The target was a predicted SnoaL-like aldol condensation-catalyzing enzyme from Actinomycetes.

Target sequence: MSTPDTATDTATENTALVTEFYTRAFNEGEPEAAARVALGDTYIQHNPGAPDGAEAFIGYVHHMRGRFPELQLQVKRTVASGDLVVTHSRFHLTPGDRGLAAADIWRVRDGRIVEHWDVIQEVPEQAANSNTMF

Starting minibinder sequence: SLNKETASRLVRALISHVDEVVDRGVNKDNAYVVAFFQAFLLFHLKEIDKRGLLTDSMKEEVRKALRKWRRKIKPENIDEERYQELVEIVR

Backbone model:
Amino acid sequence: MSTPDTATDTATENTALVTEFYTRAFNEGEPEAAARVALGDTYIQHNPGAPDGAEAFIGYVHHMRGRFPELQLQVKRTVASGDLVVTHSRFHLTPGDRGLAAADIWRVRDGRIVEHWDVIQEVPEQAANSNTMF
Amino acid sequence: SLNKETASRLVRALISHVDEVVDRGVNKDNAYVVAFFQAFLLFHLKEIDKRGLLTDSMKEEVRKALRKWRRKIKPENIDEERYQELVEIVR
């Protein structure tokens, strides 16, 4: 059903691309392969702490996995519309930690990830409610 | 794009993230948050340095923060290897 659901099919494909890219890079420790398959010729980074481009992404993944060899990413939910995918995720850095909460926005063009924004927050020890950040 | 001014603001923001945890007190349950932000700061300082953008002013700000963290964090709760890498890049 390609014609009436083309926008929906694109959103589904973009979500799969982003989710596979993110988990392959971080959970499988294969950021080079993930980037080769999924990142575009340009990759515009809006995290003020990182340069543009696949090389910077790859270096960051290796740097973090080197410090946190047990690092595990859990994508909790996604939202996709148009050329954007949002992932809401938990990063565990060491076994048993509360982790970090991440929200990421990914732009996909022509089947390749070309742009990224994020915010990251610690999961606090105490919360005003019992619902978790996830 | 990364220049001297934006790099300076980034360094201060990253220091502030570590300071926020340090000021609440670092213990076994939250040491991983400090370690994350120290690793993140180290990554960015290396990138800034590779571009020739690491100024004496930025180095002094980081050195001041490192001295504070050394005083306030018990040795068992600090990532010693990353701490020494930070010391080296800003010496």
């Amino acid at each position: 059903m390609s014609t009436p659901d083309t926008a929906t099919d694109t959103a589904t494909e973009n979500t799969a691309l982003v989710t596979e890219f993110y988990t392959r890079a971080f959970n499988e420790g294969e950021p080079e392969a993930a980037a080769r398959v999924a990142l575009g010729d340009t990759y515009i980074q809006h995290n003020p702490g990182a340069p543009d481009g696949a090389e910077a992404f790859i270096g960051y993944v290796h740097h973090m996995r080197g410090r946190f060899p047990e690092l595990q990413l859990q994508v909790k939910r996604t939202v996709a519309s148009g050329d954007l995918v949002v992932t809401h995720s938990r990063f565990h850095l060491t076994p048993g930690d509360r982790g970090l909460a991440a929200a990421d926005i990914w732009r996909v063009r022509d089947g390749r990830i070309v742009e990224h924004w994020d915010v990251i927050q610690e999961v606090p020890e105490q919360a005003a409610n019992s619902n978790t950040m996830f | 794009s990364l220049n001297k001014e934006t790099a300076s603001r980034l360094v201060r923001a990253l220091i502030s993230h570590v300071d926020e945890v340090v000021d609440r007190g670092v213990n076994k349950d939250n040491a991983y948050v400090v370690a994350f932000f120290q690793a993140f700061l180290l990554f960015h300082l290396k990138e800034i340095d590779k571009r020739g953008l690491l100024t004496d002013s930025m180095k002094e700000e980081v050195r001041k923060a490192l001295r504070k963290w050394r005083r306030k964090i018990k040795p068992e709760n600090i990532d010693e290897e990353r701490y020494q890498e930070l010391v080296e890049i800003v010496r």

All structures and changes in binding described here were predicted, not measured.

The first mutant, Y32V, replaced a tyrosine in binder helix 2 that lay against target L93, D97 and G99 and hydrogen-bonded to the G99 backbone. The mutation was predicted to be affinity-reducing, and the starting sequence remained the working design. The mutant could not be placed reliably on the target, but valine presumably lacked the reach and broad surface of the aromatic ring.

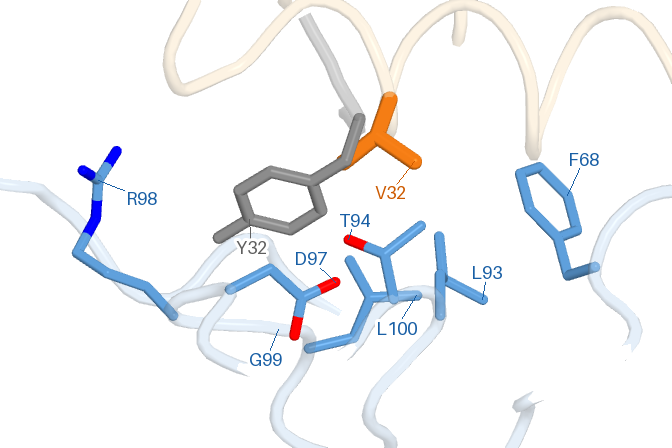
Y32V beside target L93, D97 and G99, with the old side chain in gray, the new one in orange and target residues in blue. These views use one predicted model apiece and draw its polar contacts as dashes; some don't hold up in repeat predictions, and the text doesn't count them.

E47F changed a helix 2 glutamate that rested on target P51. Swapping in phenylalanine left an about equally good binder in the prediction, and it was not kept. The ring reached target A56 as well as P51, while binder R51 lost its contact with that proline, so gain and loss may have cancelled.

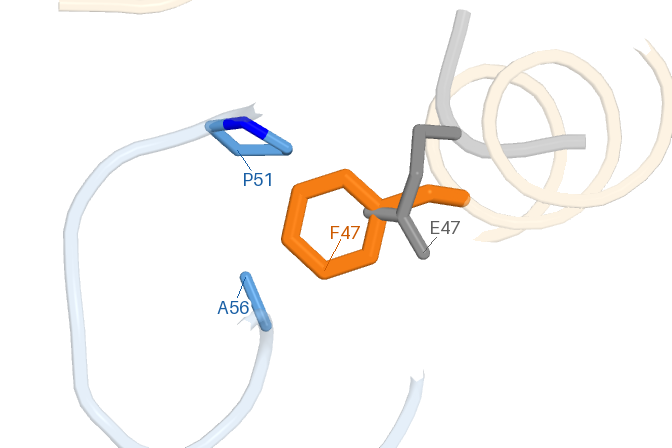
E47F with target P51 and A56.

R24E reversed the charge of a helix 1 arginine that formed a salt bridge with target E122. The calculation flagged it as probably looser than the working design, and arginine stayed. No dependable model of the complex emerged; the likely cause was loss of the ion pair, perhaps compounded by repulsion between the two carboxylates.

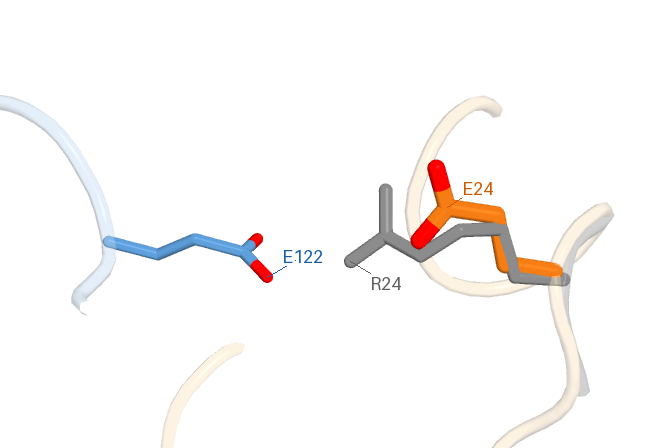
R24E near target E122, with the mutant laid onto the earlier design's pose.

F37Y added a hydroxyl to a helix 2 phenylalanine that had no persistent contact with the target. Modelled in the complex, this mutant seemed a far stronger binder, and it became the working design. The tyrosine only grazed target I120 and E122. Elsewhere, binder D29 gained a backbone hydrogen bond with target R98, and binder H44 lost its hydrogen bond and packing with target G49. A hydroxyl may have suited the partly polar surroundings, but these contacts did not explain so large a gain.

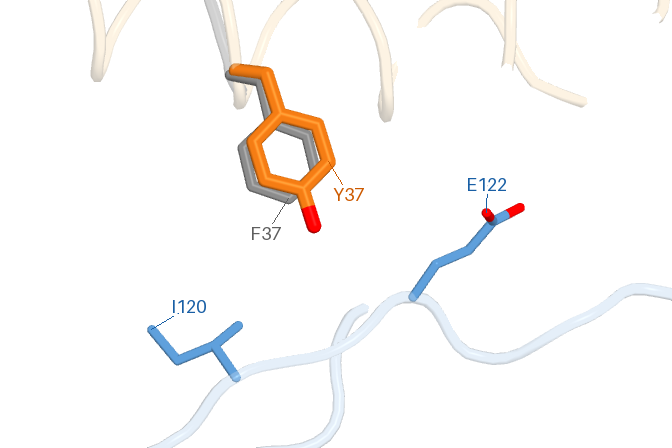
F37Y with target I120 and E122.

L10G removed a helix 1 side chain that leaned on target P48 and G49. The mutation was computed to be affinity-enhancing and was carried forward with F37Y. Glycine scarcely reached P48, but binder F40 now met target N47, and binder H44 recovered both interactions with G49. Removing bulk may have let this target loop settle against helix 2, outweighing the usual cost of glycine in a helix.

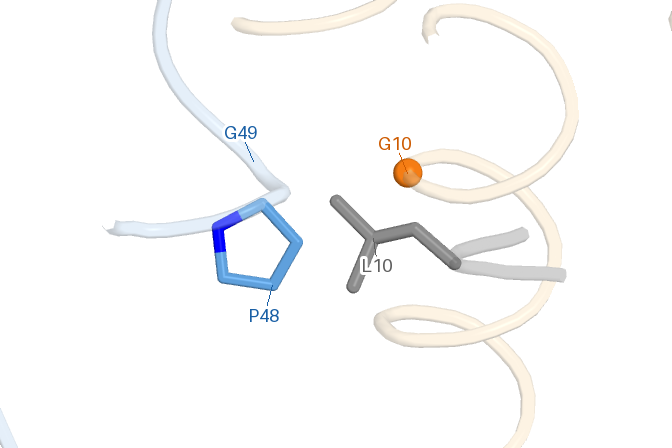
L10G with target P48 and G49.

R24M put an uncharged, flexible side chain in place of the arginine paired with target E122. The swap was expected to leave a much weaker binder and was rejected. Methionine found no lasting partner, and binder H44 lost its hydrogen bond to target G49. Length without positive charge was apparently insufficient.

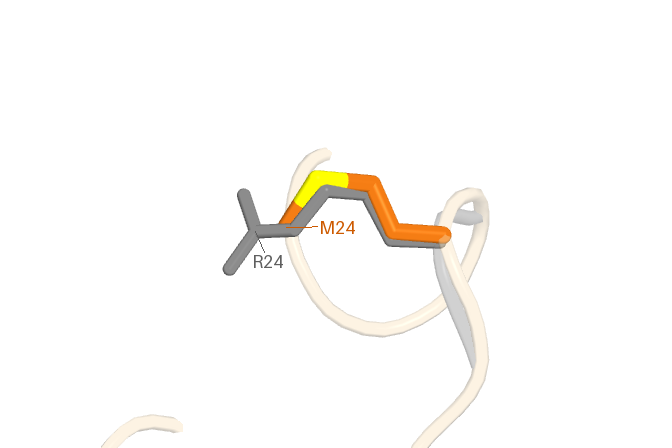
R24M, with the old binder laid onto the new pose and no target residue near enough to draw.

R24Q exchanged the same salt-bridging arginine for a neutral amide. It was flagged in the prediction as probably far looser than the working design, which stood. Glutamine made no sustained contact, and the binder shifted on the target. Together with the glutamate and methionine mutants, this suggested that the ion pair with target E122 helped anchor the complex.

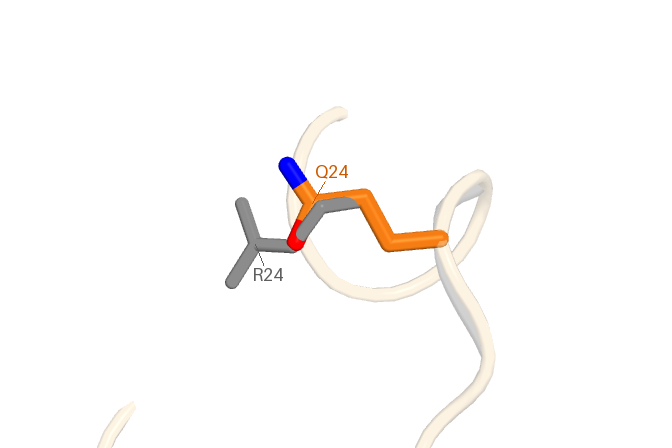
R24Q, with the old binder laid onto the new pose and no target residue within drawing range.

R82K altered a helix 4 arginine that lay against target R67 despite their like charges. The modelled mutant seemed no different as a binder and was set aside. Lysine still touched R67, without the close approach of charges, and binder V33 gained contact with target L100. Any relief of repulsion was apparently too small to matter.

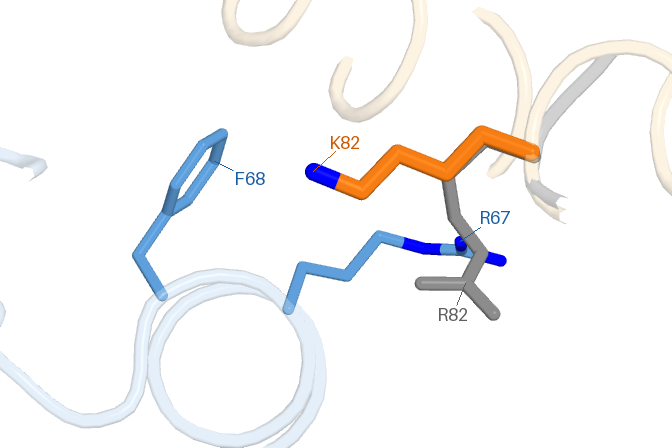
R82K with target R67 and F68.

L42F enlarged a helix 2 leucine that sat against target H63. The prediction classed it as affinity-reducing, so leucine was retained. The ring still met H63, while the salt bridge to target R67 passed from binder D79 to binder E85. The rigid, bulkier side chain may have disturbed its neighbours without finding an additional partner.

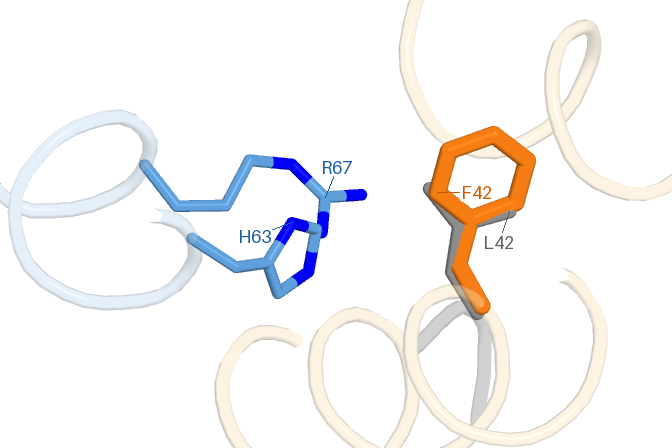
L42F with target H63 and R67.

Y32Q replaced the tyrosine that, in the working design, covered target D97 and G99 and hydrogen-bonded to the G99 backbone. Swapping in glutamine gave a much weaker predicted binder, which was discarded. Glutamine instead touched and hydrogen-bonded to target T94. Binder V33 gained target L100, but binder F40, H44 and E47 lost their packing against target M64, G49 and P51, respectively. As valine had also suggested, the tyrosine seemed important for seating helix 2, and a hydrogen bond elsewhere was no substitute.

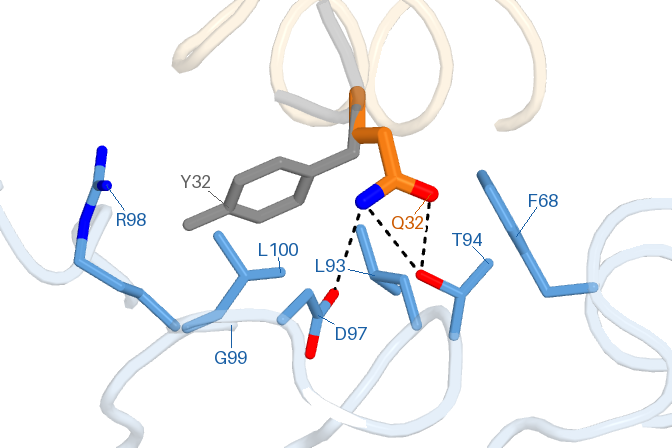
Y32Q with target T94, D97 and G99.

D29E lengthened a binder loop aspartate that made a backbone hydrogen bond with target R98 and lay near the like-charged target E125. Its computed binding was probably indistinguishable from that of the working design, and it was not adopted. Glutamate only brushed both residues, so losing the hydrogen bond may have been offset by reduced repulsion.

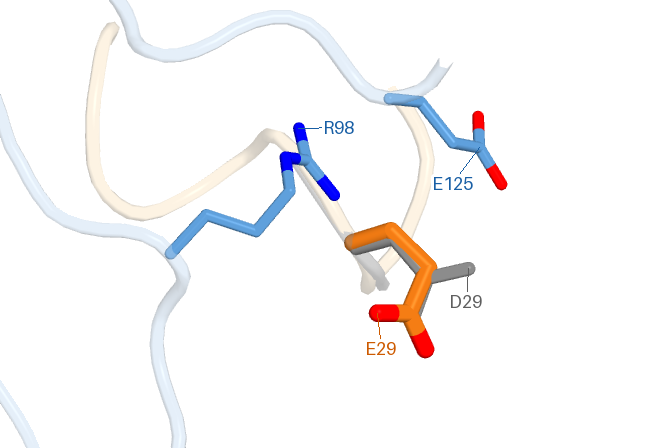
D29E with target R98 and E125.

F40K introduced a charge where a helix 2 phenylalanine contacted target N47, G49, Y60 and M64. In the modelled complex the mutant seemed to bind about as well, and phenylalanine stayed. Lysine kept only M64, and binder H44 lost its interactions with target G49. The contacts did not explain this tolerance, although lysine's methylene chain may have replaced some nonpolar surface.

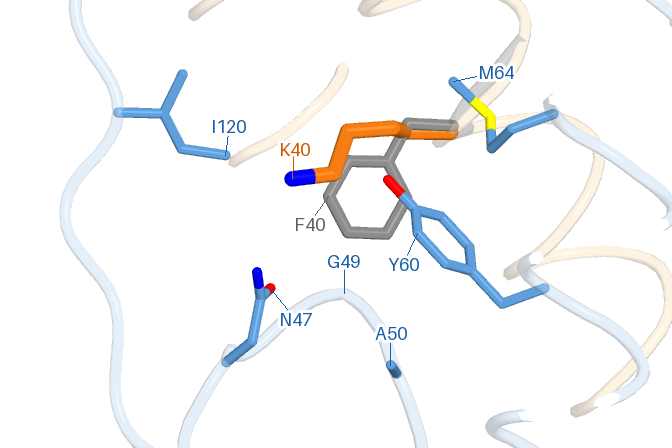
F40K with target N47, G49, Y60 and M64.

F43W enlarged a helix 2 ring that lay across target G59, Y60 and H63. The mutation was predicted to be affinity-neutral and was not kept. Tryptophan added target A50, P51 and A56, and binder V33 reached target L100, but binder H44 and E47 no longer packed against target G49 and P51. The larger ring seemingly redistributed contact without net benefit.

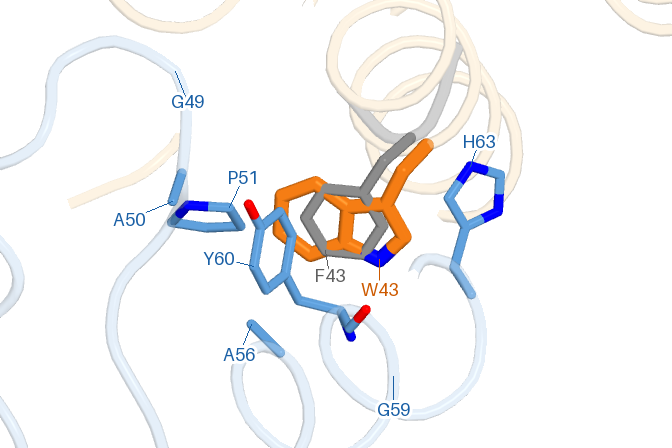
F43W with target A50, P51, A56, G59, Y60 and H63.

E47F was tried again, now alongside F37Y and L10G, with the glutamate still resting on target P51. This time the swap left a stronger predicted binder, which became the working design. The ring lay against target P51, E55 and A56, and binder R51 formed a salt bridge with E55, although binder F40 lost target M64 and binder H44 lost target G49. Proline and alanine offered a nonpolar surface suited to a ring. The E55 interactions, absent in the earlier attempt, may have made the difference, perhaps because the intervening mutations had altered how the binder sat.

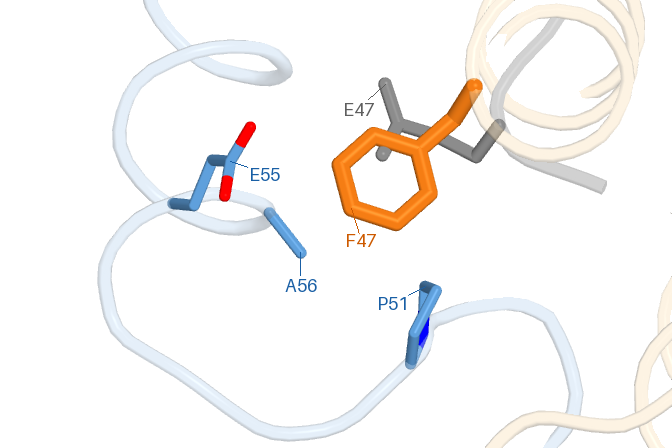
E47F with target P51, E55 and A56.

F36Y added a hydroxyl to the helix 2 ring nestled among target M64, L93 and L100. The calculation flagged it as probably indistinguishable from the working design, which was left unchanged. Tyrosine preserved those contacts and hydrogen-bonded to target Y60. The new bond may only have repaid the cost of stripping water from the hydroxyl.

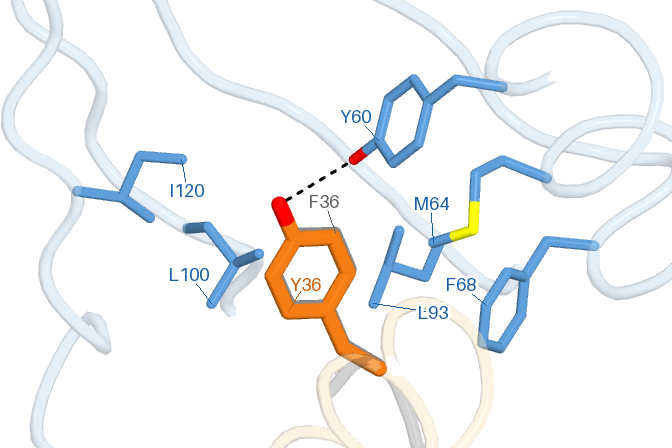
F36Y with target Y60, M64, L93 and L100.

L42M substituted an unbranched side chain for the leucine against target H63. Modelled with the target, the mutant seemed neither stronger nor weaker and was not retained. Methionine kept the H63 contact, and its flexibility probably let it fit where phenylalanine had been less easily accommodated.

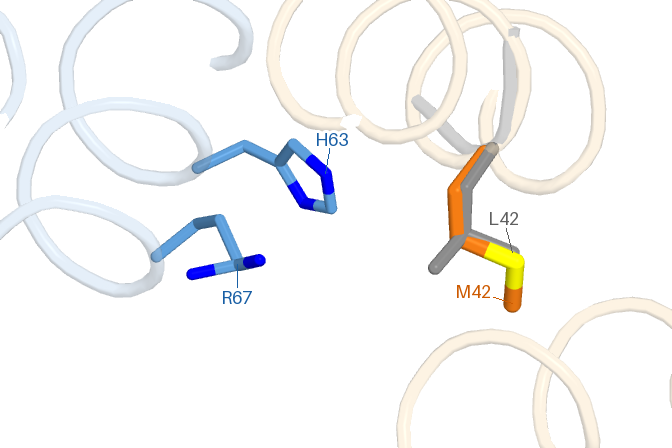
L42M with target H63 and R67.

D29Q neutralized the loop aspartate that lay near target E125 and shared a backbone hydrogen bond with target R98. It was computed to be affinity-neutral, and aspartate remained. Like glutamate, glutamine made only glancing contact with both residues, suggesting that charge mattered little here.

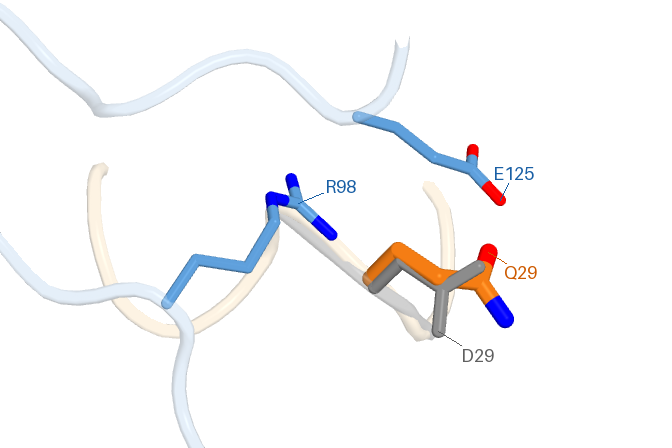
D29Q with target R98 and E125.

F43W was repeated with F47 in place, where binder F43 touched target A56, G59, Y60 and H63. Swapping in tryptophan again left an about equally good predicted binder, and it was not adopted. The indole added target A50 and P51, and binder H44 regained its hydrogen bond to the target G49 backbone. Phenylalanine apparently already supplied most of the useful packing.

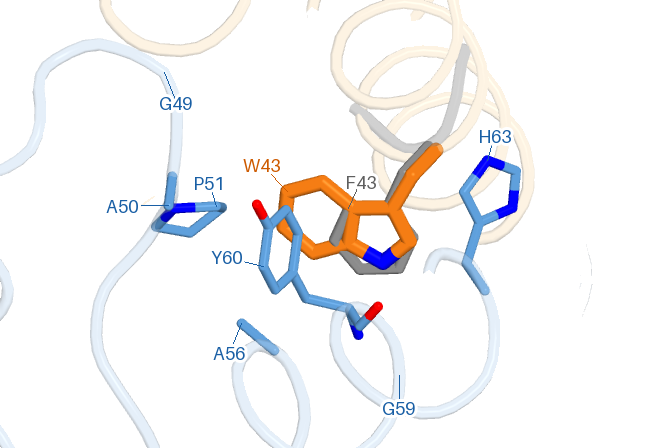
F43W among target A50, P51, A56, G59, Y60 and H63.

The best design overall was F37Y+L10G+E47F, predicted to bind far better than the start, with a confidently modelled interface.

Final sequence: SLNKETASRGVRALISHVDEVVDRGVNKDNAYVVAFYQAFLLFHLKFIDKRGLLTDSMKEEVRKALRKWRRKIKPENIDEERYQELVEIVR

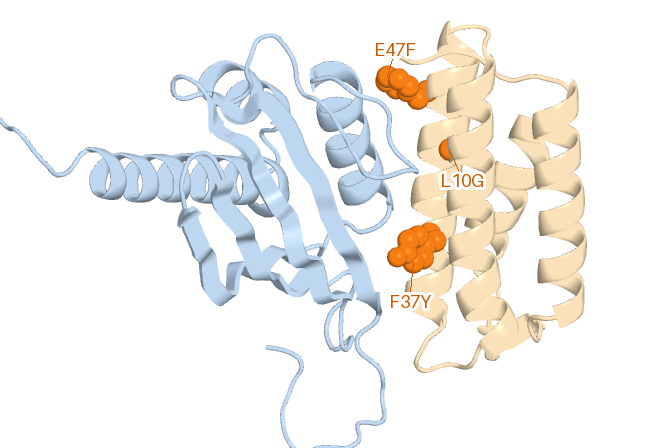
The whole final complex, with the target in pale blue, the binder in pale orange and the side chains that differ from the start as orange spheres.

The predictions favored a binder with arginine at position 24 to pair with target E122, and tyrosine at 32 to cover target D97 and G99 and bond to the backbone there. They strongly preferred tyrosine to phenylalanine at 37, for unclear reasons, and preferred glycine to leucine at 10, beside target P48. With those in place, they favored phenylalanine at 47 against target P51, E55 and A56, accompanied by a salt bridge from binder R51 to E55.

Along the rest of helix 2, the modelled interface rested on aromatic rings at 36, against target M64, L93 and L100, and at 43, against target Y60 and H63, with leucine or methionine at 42. Enlarging those rings brought no predicted gain, and positions 29, 40 and 82 tolerated the substitutions tried. The changes to avoid, according to the predictions, were a neutral or acidic residue at 24, a small or nonaromatic one at 32, and phenylalanine at 42.